# Shaping a minibinder against a Brevundimonas DUF6916 protein

The target is a DUF6916 domain-containing protein from an unclassified Brevundimonas.

Target sequence: MSVESPPMLLQAYHFTPFAGRQWLVDTQPKAITIQLDEVENLRGGMPGGRDPFVLIFSTPWDTLLVEGHYLMRPGQDAEAVSIHLIPTQTAPGPRRKYHAVFN

Starting binder sequence: SAEEDYERVKIFAEKLVERFLEKKGDDPLLEFSLKSQMNNYLSALRERIDRGEPFYLPNMVEHFYSIMKVFVKEYNVEVLEKLYEEVLKEV

In silico complex, binder last:
């Protein structure tokens, strides 16, 4: 599967086909997997701008990504997308959650 | 002006985050993460203003509120909604 990364506007519909699927995160020393759990629309978008949305990702509990910008791809051969992940969950659970807001 | 409206969104966001954290009690990870979401949003807003993009204050406050609503949905969305209504009247 090949993903073209447009230079200006990623939209929610570019990600919805990948909901429930694993993505690769280009971390050092080796890549890790992360799951795209949800694509959720937000309110209050600018006229003529992007309809804002948030991606909710998760990792197994023993994997921790600190806040940062990560190169992520929906498959090994796909182009990477730079995504800003902010961890959300504070209580122990089966998975760690991360939000990526597209304003 | 867009600069004046930006400042009002900034004040709105700071008040909303501060008061939500006061209601939730001491939680350093939640505090760090919410402030990161706020700063990310405010930076994006600044970039839009610098590019001369349209700016409508009611949309921008609702936009940040929706970011928070999704971000804190596992805590207490009803608390956030009440605070939103209160803080909105102050800006």

All structures and binding effects described here are computed predictions, not laboratory measurements.

## The target's strands and Asn103

Does p.Asn40Tyr/p.Lys73Arg gain or lose affinity relative to the starting binder, whose Asn40 in helix 2 rests on target His84 and whose loop residue Lys73 pairs with target Glu38 and Glu40?

It gains predicted affinity and becomes the current lead. Tyr40 still meets His84, and Arg73 keeps the salt bridges. An aromatic ring may cover the histidine better, and arginine may span the carboxylates more easily, but neither can be credited alone.

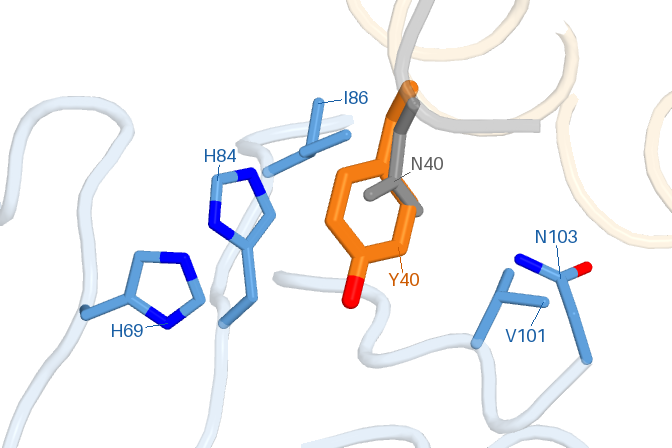
The p.Asn40Tyr site, with the old side chain gray, the new one orange, and target residues including His84, Ile86 and Val101 blue. The close-ups each come from a single predicted structure, whose polar contacts are dashed; the discussion ignores those that don't recur across predictions.

What does p.Phe32Tyr/p.Ala44Leu/p.Arg48Asn/p.Tyr75Phe do to the interaction? Binder Ala44 and Arg48 lie against target Asn103 and Met46, while Phe32 and Tyr75 graze target Glu67 and Thr90.

It greatly loosens the modelled interaction. Binder Tyr32 gains a hydrogen bond to Glu67 and the other mutated residues keep their partners, but binder His63 loses its bond to Asn103. The larger Leu44 may crowd that corner.

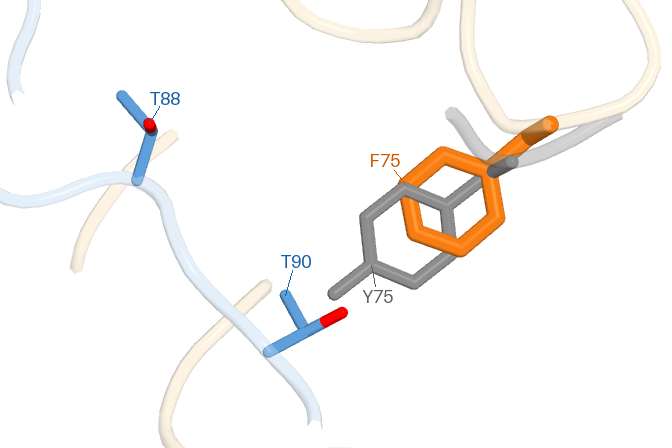
The p.Tyr75Phe mutation beside target Thr88 and Thr90.

Is p.Gln37Met/p.Ala44Ser/p.Phe55Leu/p.His63Gln a better binder than the current lead? Binder Gln37 touches target Ile86, Ala44 touches target Asn103, and Phe55 has no lasting partner. His63, in helix 3, sits against target Gly44 and Pro52 and hydrogen-bonds to Asn103.

Yes, it is predicted to bind better, and these mutations are carried forward. Ser44 hydrogen-bonds to Asn103 and Gln63 to the Gly44 backbone, while Met37 and Leu55 only brush the target. Binder Tyr40 also gains a bond to the backbone of target Val101. Better-matched polar groups plausibly explain the gain.

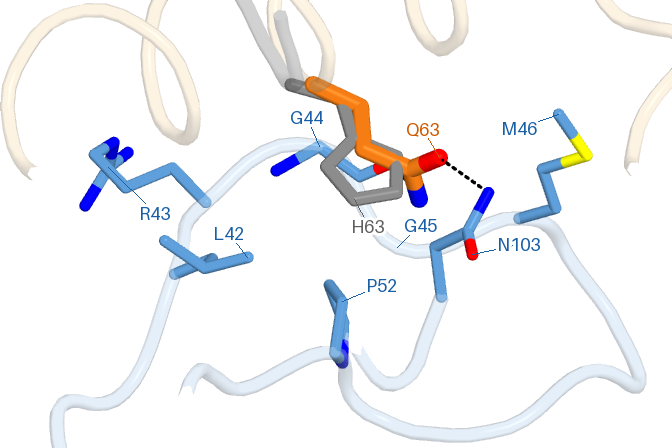
The p.His63Gln mutation among target Gly44, Pro52 and Asn103.

## Helix 3 and its surroundings

Does p.Tyr40Leu/p.Met60Lys/p.Ile67Gln/p.Phe71Arg tend to improve or spoil binding? Binder Tyr40 contacts target His84 and Val101. In helix 3, Met60 covers target Met46, Ile67 covers target Leu42 and Val101, and Phe71 covers target Ile86, Thr88, His99 and Val101.

It is expected to spoil binding badly. No reliable bound arrangement emerges, so new contacts cannot be described. A likely cause is the cost of burying charged and polar groups against a largely hydrophobic surface.

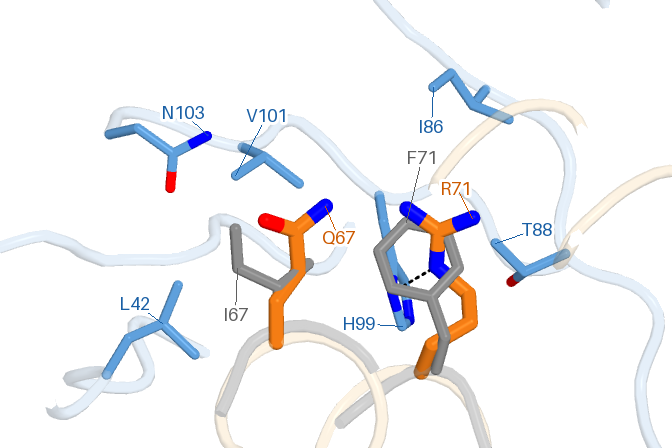
The p.Ile67Gln/p.Phe71Arg mutations with target Leu42, Ile86, His99 and Val101.

What is the binding consequence of p.Ser44Gln/p.Glu62Tyr/p.Gln63Leu/p.Phe71Thr? Binder Ser44 and Gln63 hydrogen-bond to target Asn103 and Gly44, Glu62 forms a salt bridge with target Arg43, and Phe71 covers the patch around target Ile86.

Predicted binding is reduced. Gln44 and Thr71 make only glancing contact, Tyr62 leans on Arg43 without a charge to pair, and Leu63 trades the backbone bond for contact with target Leu42 and Pro52. Lost polar pairings and thinner hydrophobic cover may both contribute.

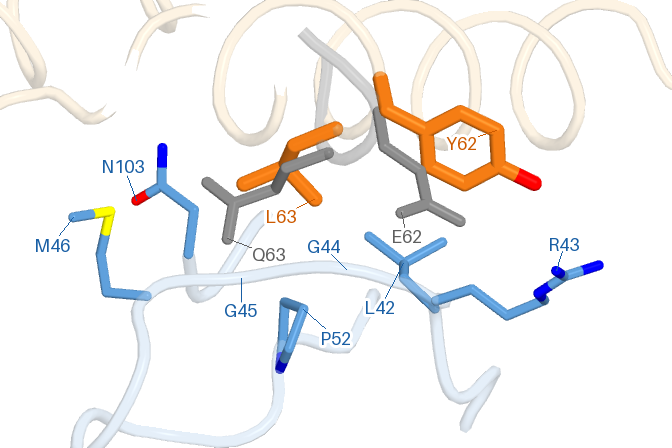
The p.Glu62Tyr/p.Gln63Leu mutations near target Leu42, Arg43, Gly44 and Pro52.

Is p.Leu29Phe/p.Gln63Asn/p.Ile67Phe a poorer binder than the current lead, in which Leu29 touches target Gln89, Gln63 bonds to target Gly44, and Ile67 rests on target Leu42 and Val101?

Yes, it is poorer in the prediction. Both phenylalanines touch more of the target, and Asn63 bonds to the backbone of target Arg43. However, binder Glu62 loses its salt bridge and Tyr40 its backbone bond, suggesting that the added bulk displaces useful interactions.

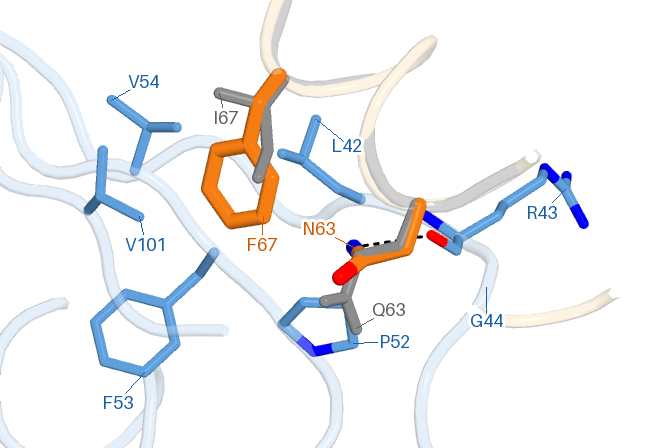
The p.Gln63Asn/p.Ile67Phe mutations with target Leu42, Arg43, Pro52, Val54 and Val101.

Does p.Tyr41Gln/p.Arg51Asn/p.Tyr56Leu/p.Ile67Met gain or lose affinity? Binder Tyr41 and Tyr56 touch target Asn103 and Pro47, Ile67 meets target Leu42 and Val101, and Arg51 has no regular partner.

This candidate loses computed affinity. Gln41 hydrogen-bonds to Asn103, Leu56 touches target Met46 and Pro47, Met67 keeps the same neighbours, and Asn51 stays unengaged. The contacts do not explain the loss.

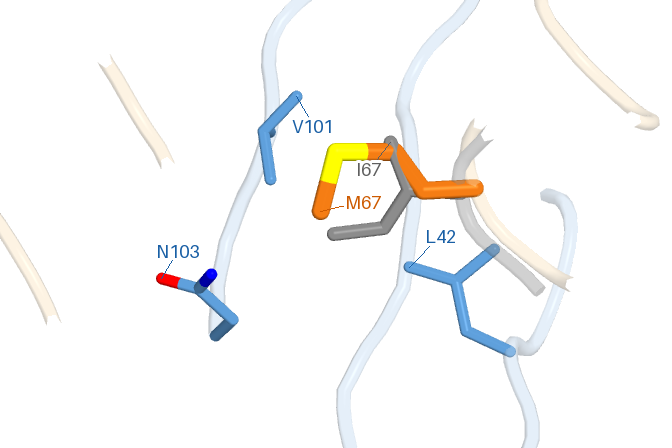
The p.Ile67Met mutation beside target Leu42, Val101 and Asn103.

## Around the target's Thr90 loop

What does p.Leu29Glu/p.Ser36Gly/p.Ser66Gln/p.Tyr75Trp do to the interaction? Binder Leu29 touches target Gln89, and Ser36 bonds to target Glu67 while touching Ile86. Binder Ser66 and Tyr75 hydrogen-bond to the backbones of target Arg43 and Gln89.

It loosens the predicted interaction. Glu29 and Gly36 hardly reach the target, while Gln66 and Trp75 rest on target Leu42 and Thr90 without the backbone bonds. Binder Gln63 loses its own backbone bond too, perhaps because the longer Gln66 holds helix 3 away.

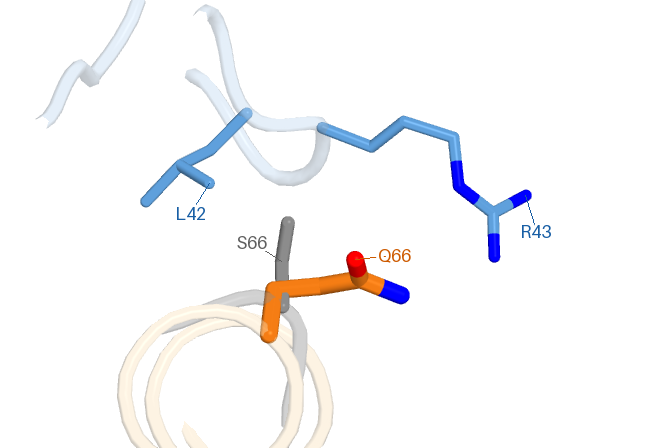
The p.Ser66Gln mutation next to target Leu42 and Arg43.

Is p.Asp50Glu/p.Phe71Leu/p.Tyr75Phe a better binder than the current lead? Binder Asp50 makes no stable contact, Phe71 spans target Ile86, Thr88, His99 and Val101, and Tyr75 bonds to the backbone of target Gln89.

Yes, it is the better binder as modelled, and it becomes the current lead. Leu71 touches just Thr88, Phe75 lies on target Thr90, and Glu50 remains free. Binder Met37 now settles on Ile86 and His99, and binder Ser33 bonds to the Gln89 backbone, although Ser36 and Tyr40 in the same helix lose hydrogen bonds. Leucine, smaller yet still hydrophobic, may make room for helix 2.

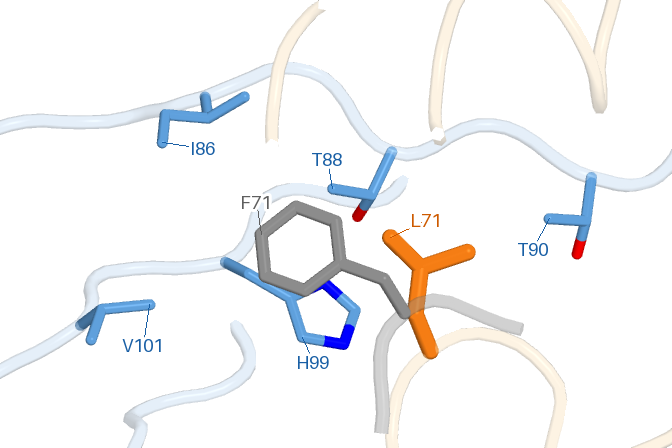
The p.Phe71Leu mutation among target Ile86, Thr88, His99 and Val101.

Does p.Gln63Met/p.Phe75Asn tend to improve or spoil binding, given that binder Gln63 hydrogen-bonds to target Gly44 and Asn103, and Phe75 lies on target Thr90?

It seems to do neither in the prediction, so the current lead stays. Met63 fits against target Gly44, Pro52 and Asn103, while Asn75 bonds to the Thr90 backbone. Packing and hydrogen bonding may substitute for each other here, or opposing effects may cancel.

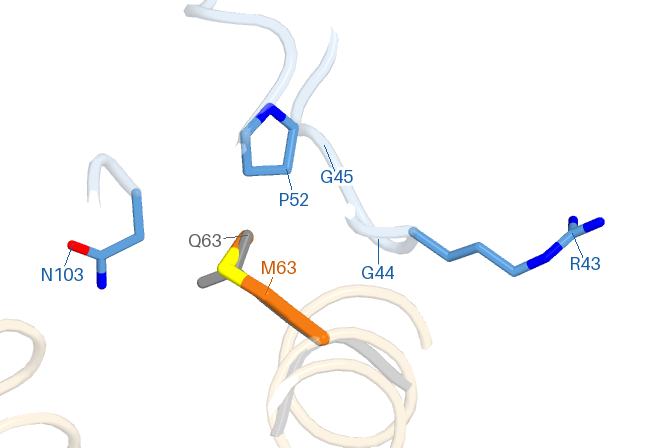
The p.Gln63Met mutation near target Gly44, Pro52 and Asn103.

## Helix 2 across His84 and Ile86

Is p.Ser33Tyr/p.Tyr40Lys/p.Met60Leu/p.Arg73Lys a poorer binder than the current lead? Binder Ser33 touches target Thr88 and bonds to Gln89, while Tyr40 covers target His84, Ile86 and Val101. Binder Met60 meets target Met46, and Arg73 pairs with target Glu38 and Glu40.

Yes, it is predicted to be far poorer. Tyr33 lies along the target loop without the backbone bond, Lys40 misses Val101, and binder Met37 loses its packing. Leu60 and Lys73 keep their partners, so a badly seated helix 2 is the likelier cause.

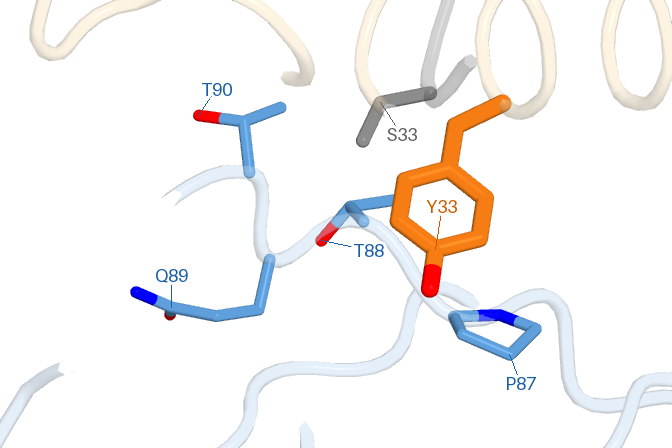
The p.Ser33Tyr mutation beside target Pro87, Thr88, Gln89 and Thr90.

What is the binding consequence of p.Tyr40Ser/p.Pro54His/p.Asn59Ser/p.Phe75Asn? Binder Tyr40 spans target His84, Ile86 and Val101, Pro54 has no settled contact, Asn59 bonds to the backbone of target Gly45, and Phe75 touches target Thr90.

Computed binding is reduced. Ser40 reaches only Ile86, Ser59 touches target Gly44 but lacks the bond, Asn75 skims Thr90, and His54 stays unengaged. Since Asn75 also appears in a neutral candidate, the shortened side chains at 40 and 59 are stronger suspects.

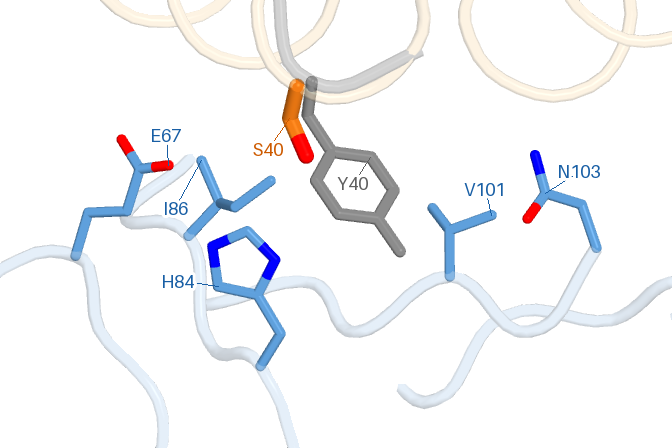
The p.Tyr40Ser mutation facing target His84, Ile86 and Val101.

Does p.Ser36Tyr/p.Met37Phe gain or lose affinity against the current lead, whose Ser36 grazes target Glu67 and Ile86 and whose Met37 rests on target Ile86, His99 and Val101?

It loses predicted affinity. Tyr36 bonds to Glu67 and covers Ile86, but Phe37 misses His99, and binder Ser33, Ile67 and Val70 each give up some packing. Rigid rings may fit this stretch less well than a small serine and a flexible methionine.

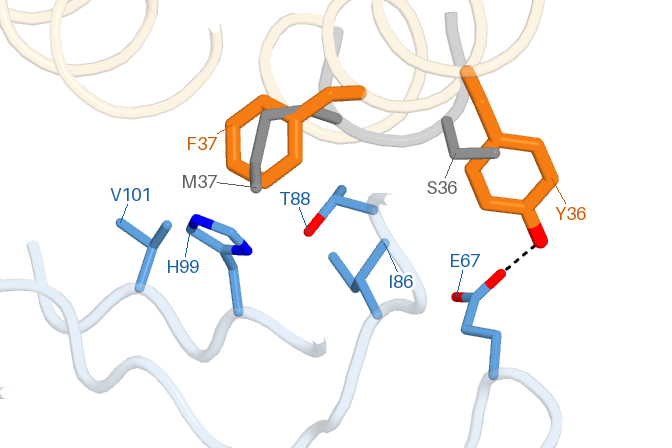
The p.Ser36Tyr/p.Met37Phe mutations with target Glu67, Ile86, His99 and Val101.

## The charged and polar rim

What does p.Ser33Asn/p.Met60Tyr/p.Arg73Asn do to the interaction? Binder Ser33 bonds to the backbone of target Gln89, Met60 touches target Met46, and Arg73 bridges target Glu38 and Glu40.

It sharply loosens the modelled interaction. Asn33 bonds to the backbone of target Pro87 instead, Tyr60 stays on Met46, and Asn73 merely brushes target Thr90 and Ala91. The salt bridges at 73 vanish and binder Lys69 approaches the like-charged target Arg43, suggesting a shifted binder with poorer charge matching.

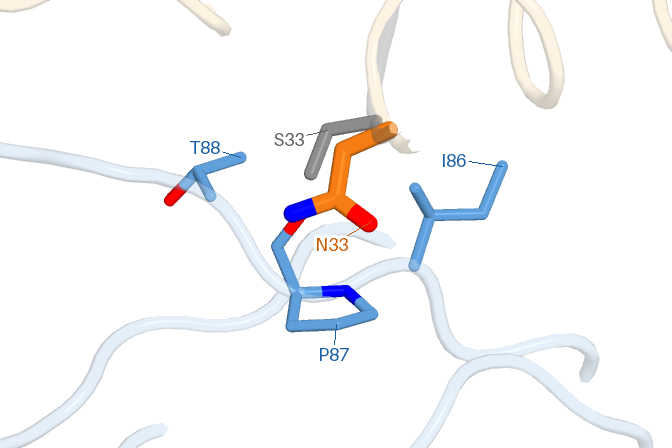
The p.Ser33Asn mutation near target Ile86, Pro87 and Thr88, with the old binder overlaid on the new pose.

Is p.Leu30Gly/p.Glu62Trp/p.Glu74Arg/p.Phe75Trp a better binder than the current lead? Binder Leu30, Phe75 and, faintly, Glu74 touch target Thr90, while Glu62 pairs with target Arg43.

No, it is expected to bind far more weakly. Trp62 lies on Arg43 with no salt bridge, Gly30 scarcely reaches target Gln89, and Arg74 and Trp75 find no lasting partner. The candidate probably suffers at both edges of the interface, and glycine may also destabilise helix 2.

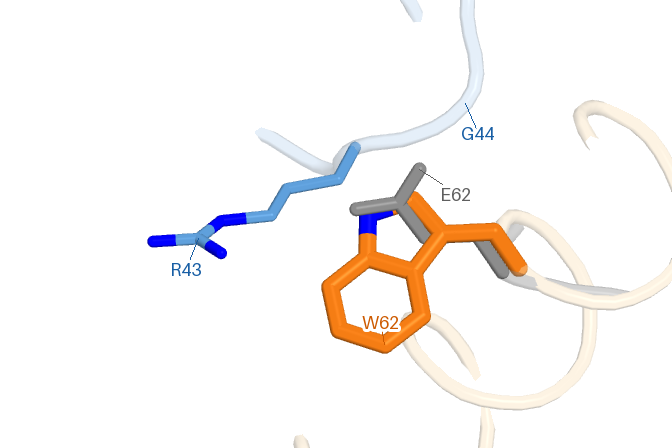
The p.Glu62Trp mutation beside target Arg43 and Gly44.

Does p.Ser33Asn/p.Tyr40Ala/p.Tyr41Thr/p.Gln63Asn tend to improve or spoil binding? Binder Ser33 engages target Thr88 and Gln89, and Tyr40 covers target His84, Ile86 and Val101. Binder Tyr41 grazes target Asn103, and Gln63 bonds to target Gly44 and Asn103.

It severely spoils predicted binding. Asn33 keeps the serine's contacts, and Asn63 moves its backbone bond to target Arg43. Ala40 only skims Ile86, Thr41 disengages, and binder Ser44 loses its bond to Asn103. Removing the ring at 40 is a plausible contributor, though it is not tested alone.

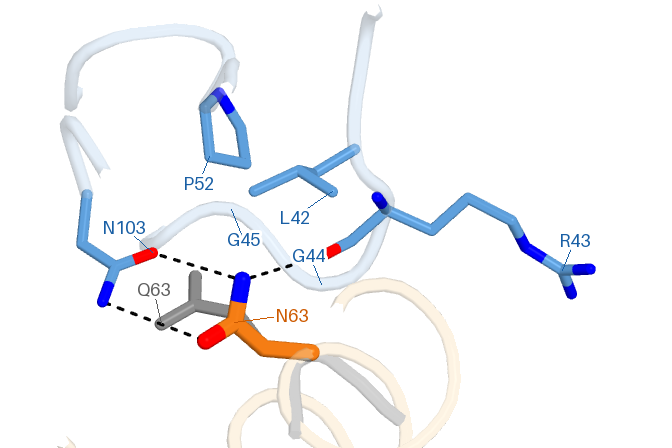
The p.Gln63Asn mutation among target Arg43, Gly44 and Asn103.

## The whole interface

Which candidate is best overall?

It is the one carrying p.Gln37Met/p.Asn40Tyr/p.Ala44Ser/p.Asp50Glu/p.Phe55Leu/p.His63Gln/p.Phe71Leu/p.Lys73Arg/p.Tyr75Phe. It is predicted to bind far better than the starting design, with a confidently modelled interface.

Its sequence: SAEEDYERVKIFAEKLVERFLEKKGDDPLLEFSLKSMMNYYLSSLRERIERGEPLYLPNMVEQFYSIMKVLVREFNVEVLEKLYEEVLKEV

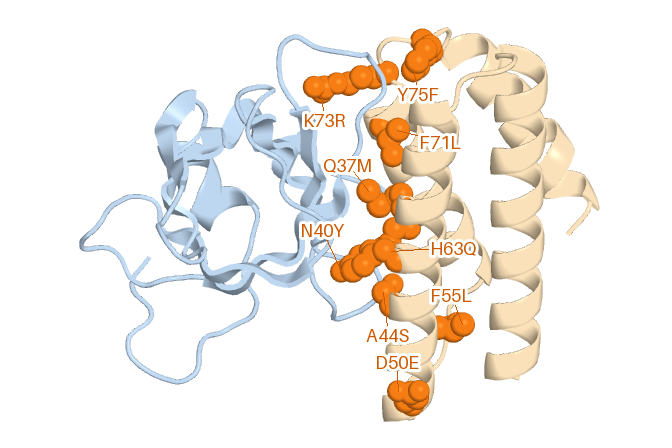
The final complex, with the target pale blue, the binder pale orange, and side chains that differ from the start as orange spheres.

What does this target want from a binder?

Because mutations always arrive in groups, preferences at single positions are inferences. Over the target's strands, the predictions favor a hydrophobic binder face: aromatic Tyr40 across target His84, Ile86 and Val101, flexible Met37 beside it, and aliphatic Ile67, Val70 and Leu71. Binder Met60 covers target Met46, while Leu29, Leu30 and Phe75 gather around target Thr90.

At the rim, they favor an acid at binder position 62 for target Arg43 and a base at 73 for target Glu38 and Glu40. Binder Ser33, Asn59, Gln63 and Ser66 hydrogen-bond to the target's loop backbones, and small, polar Ser44 suits target Asn103. Methionine at 63 and asparagine at 75 are tolerated together.

The predictions disfavor polar or charged residues at binder positions 67 and 71, losing the ring at 40, removing the salt bridges, and enlarging the interface serines. Extra aromatic bulk at 37, 67 or 75 also accompanies weaker predicted binding, even where the new ring touches more of the target.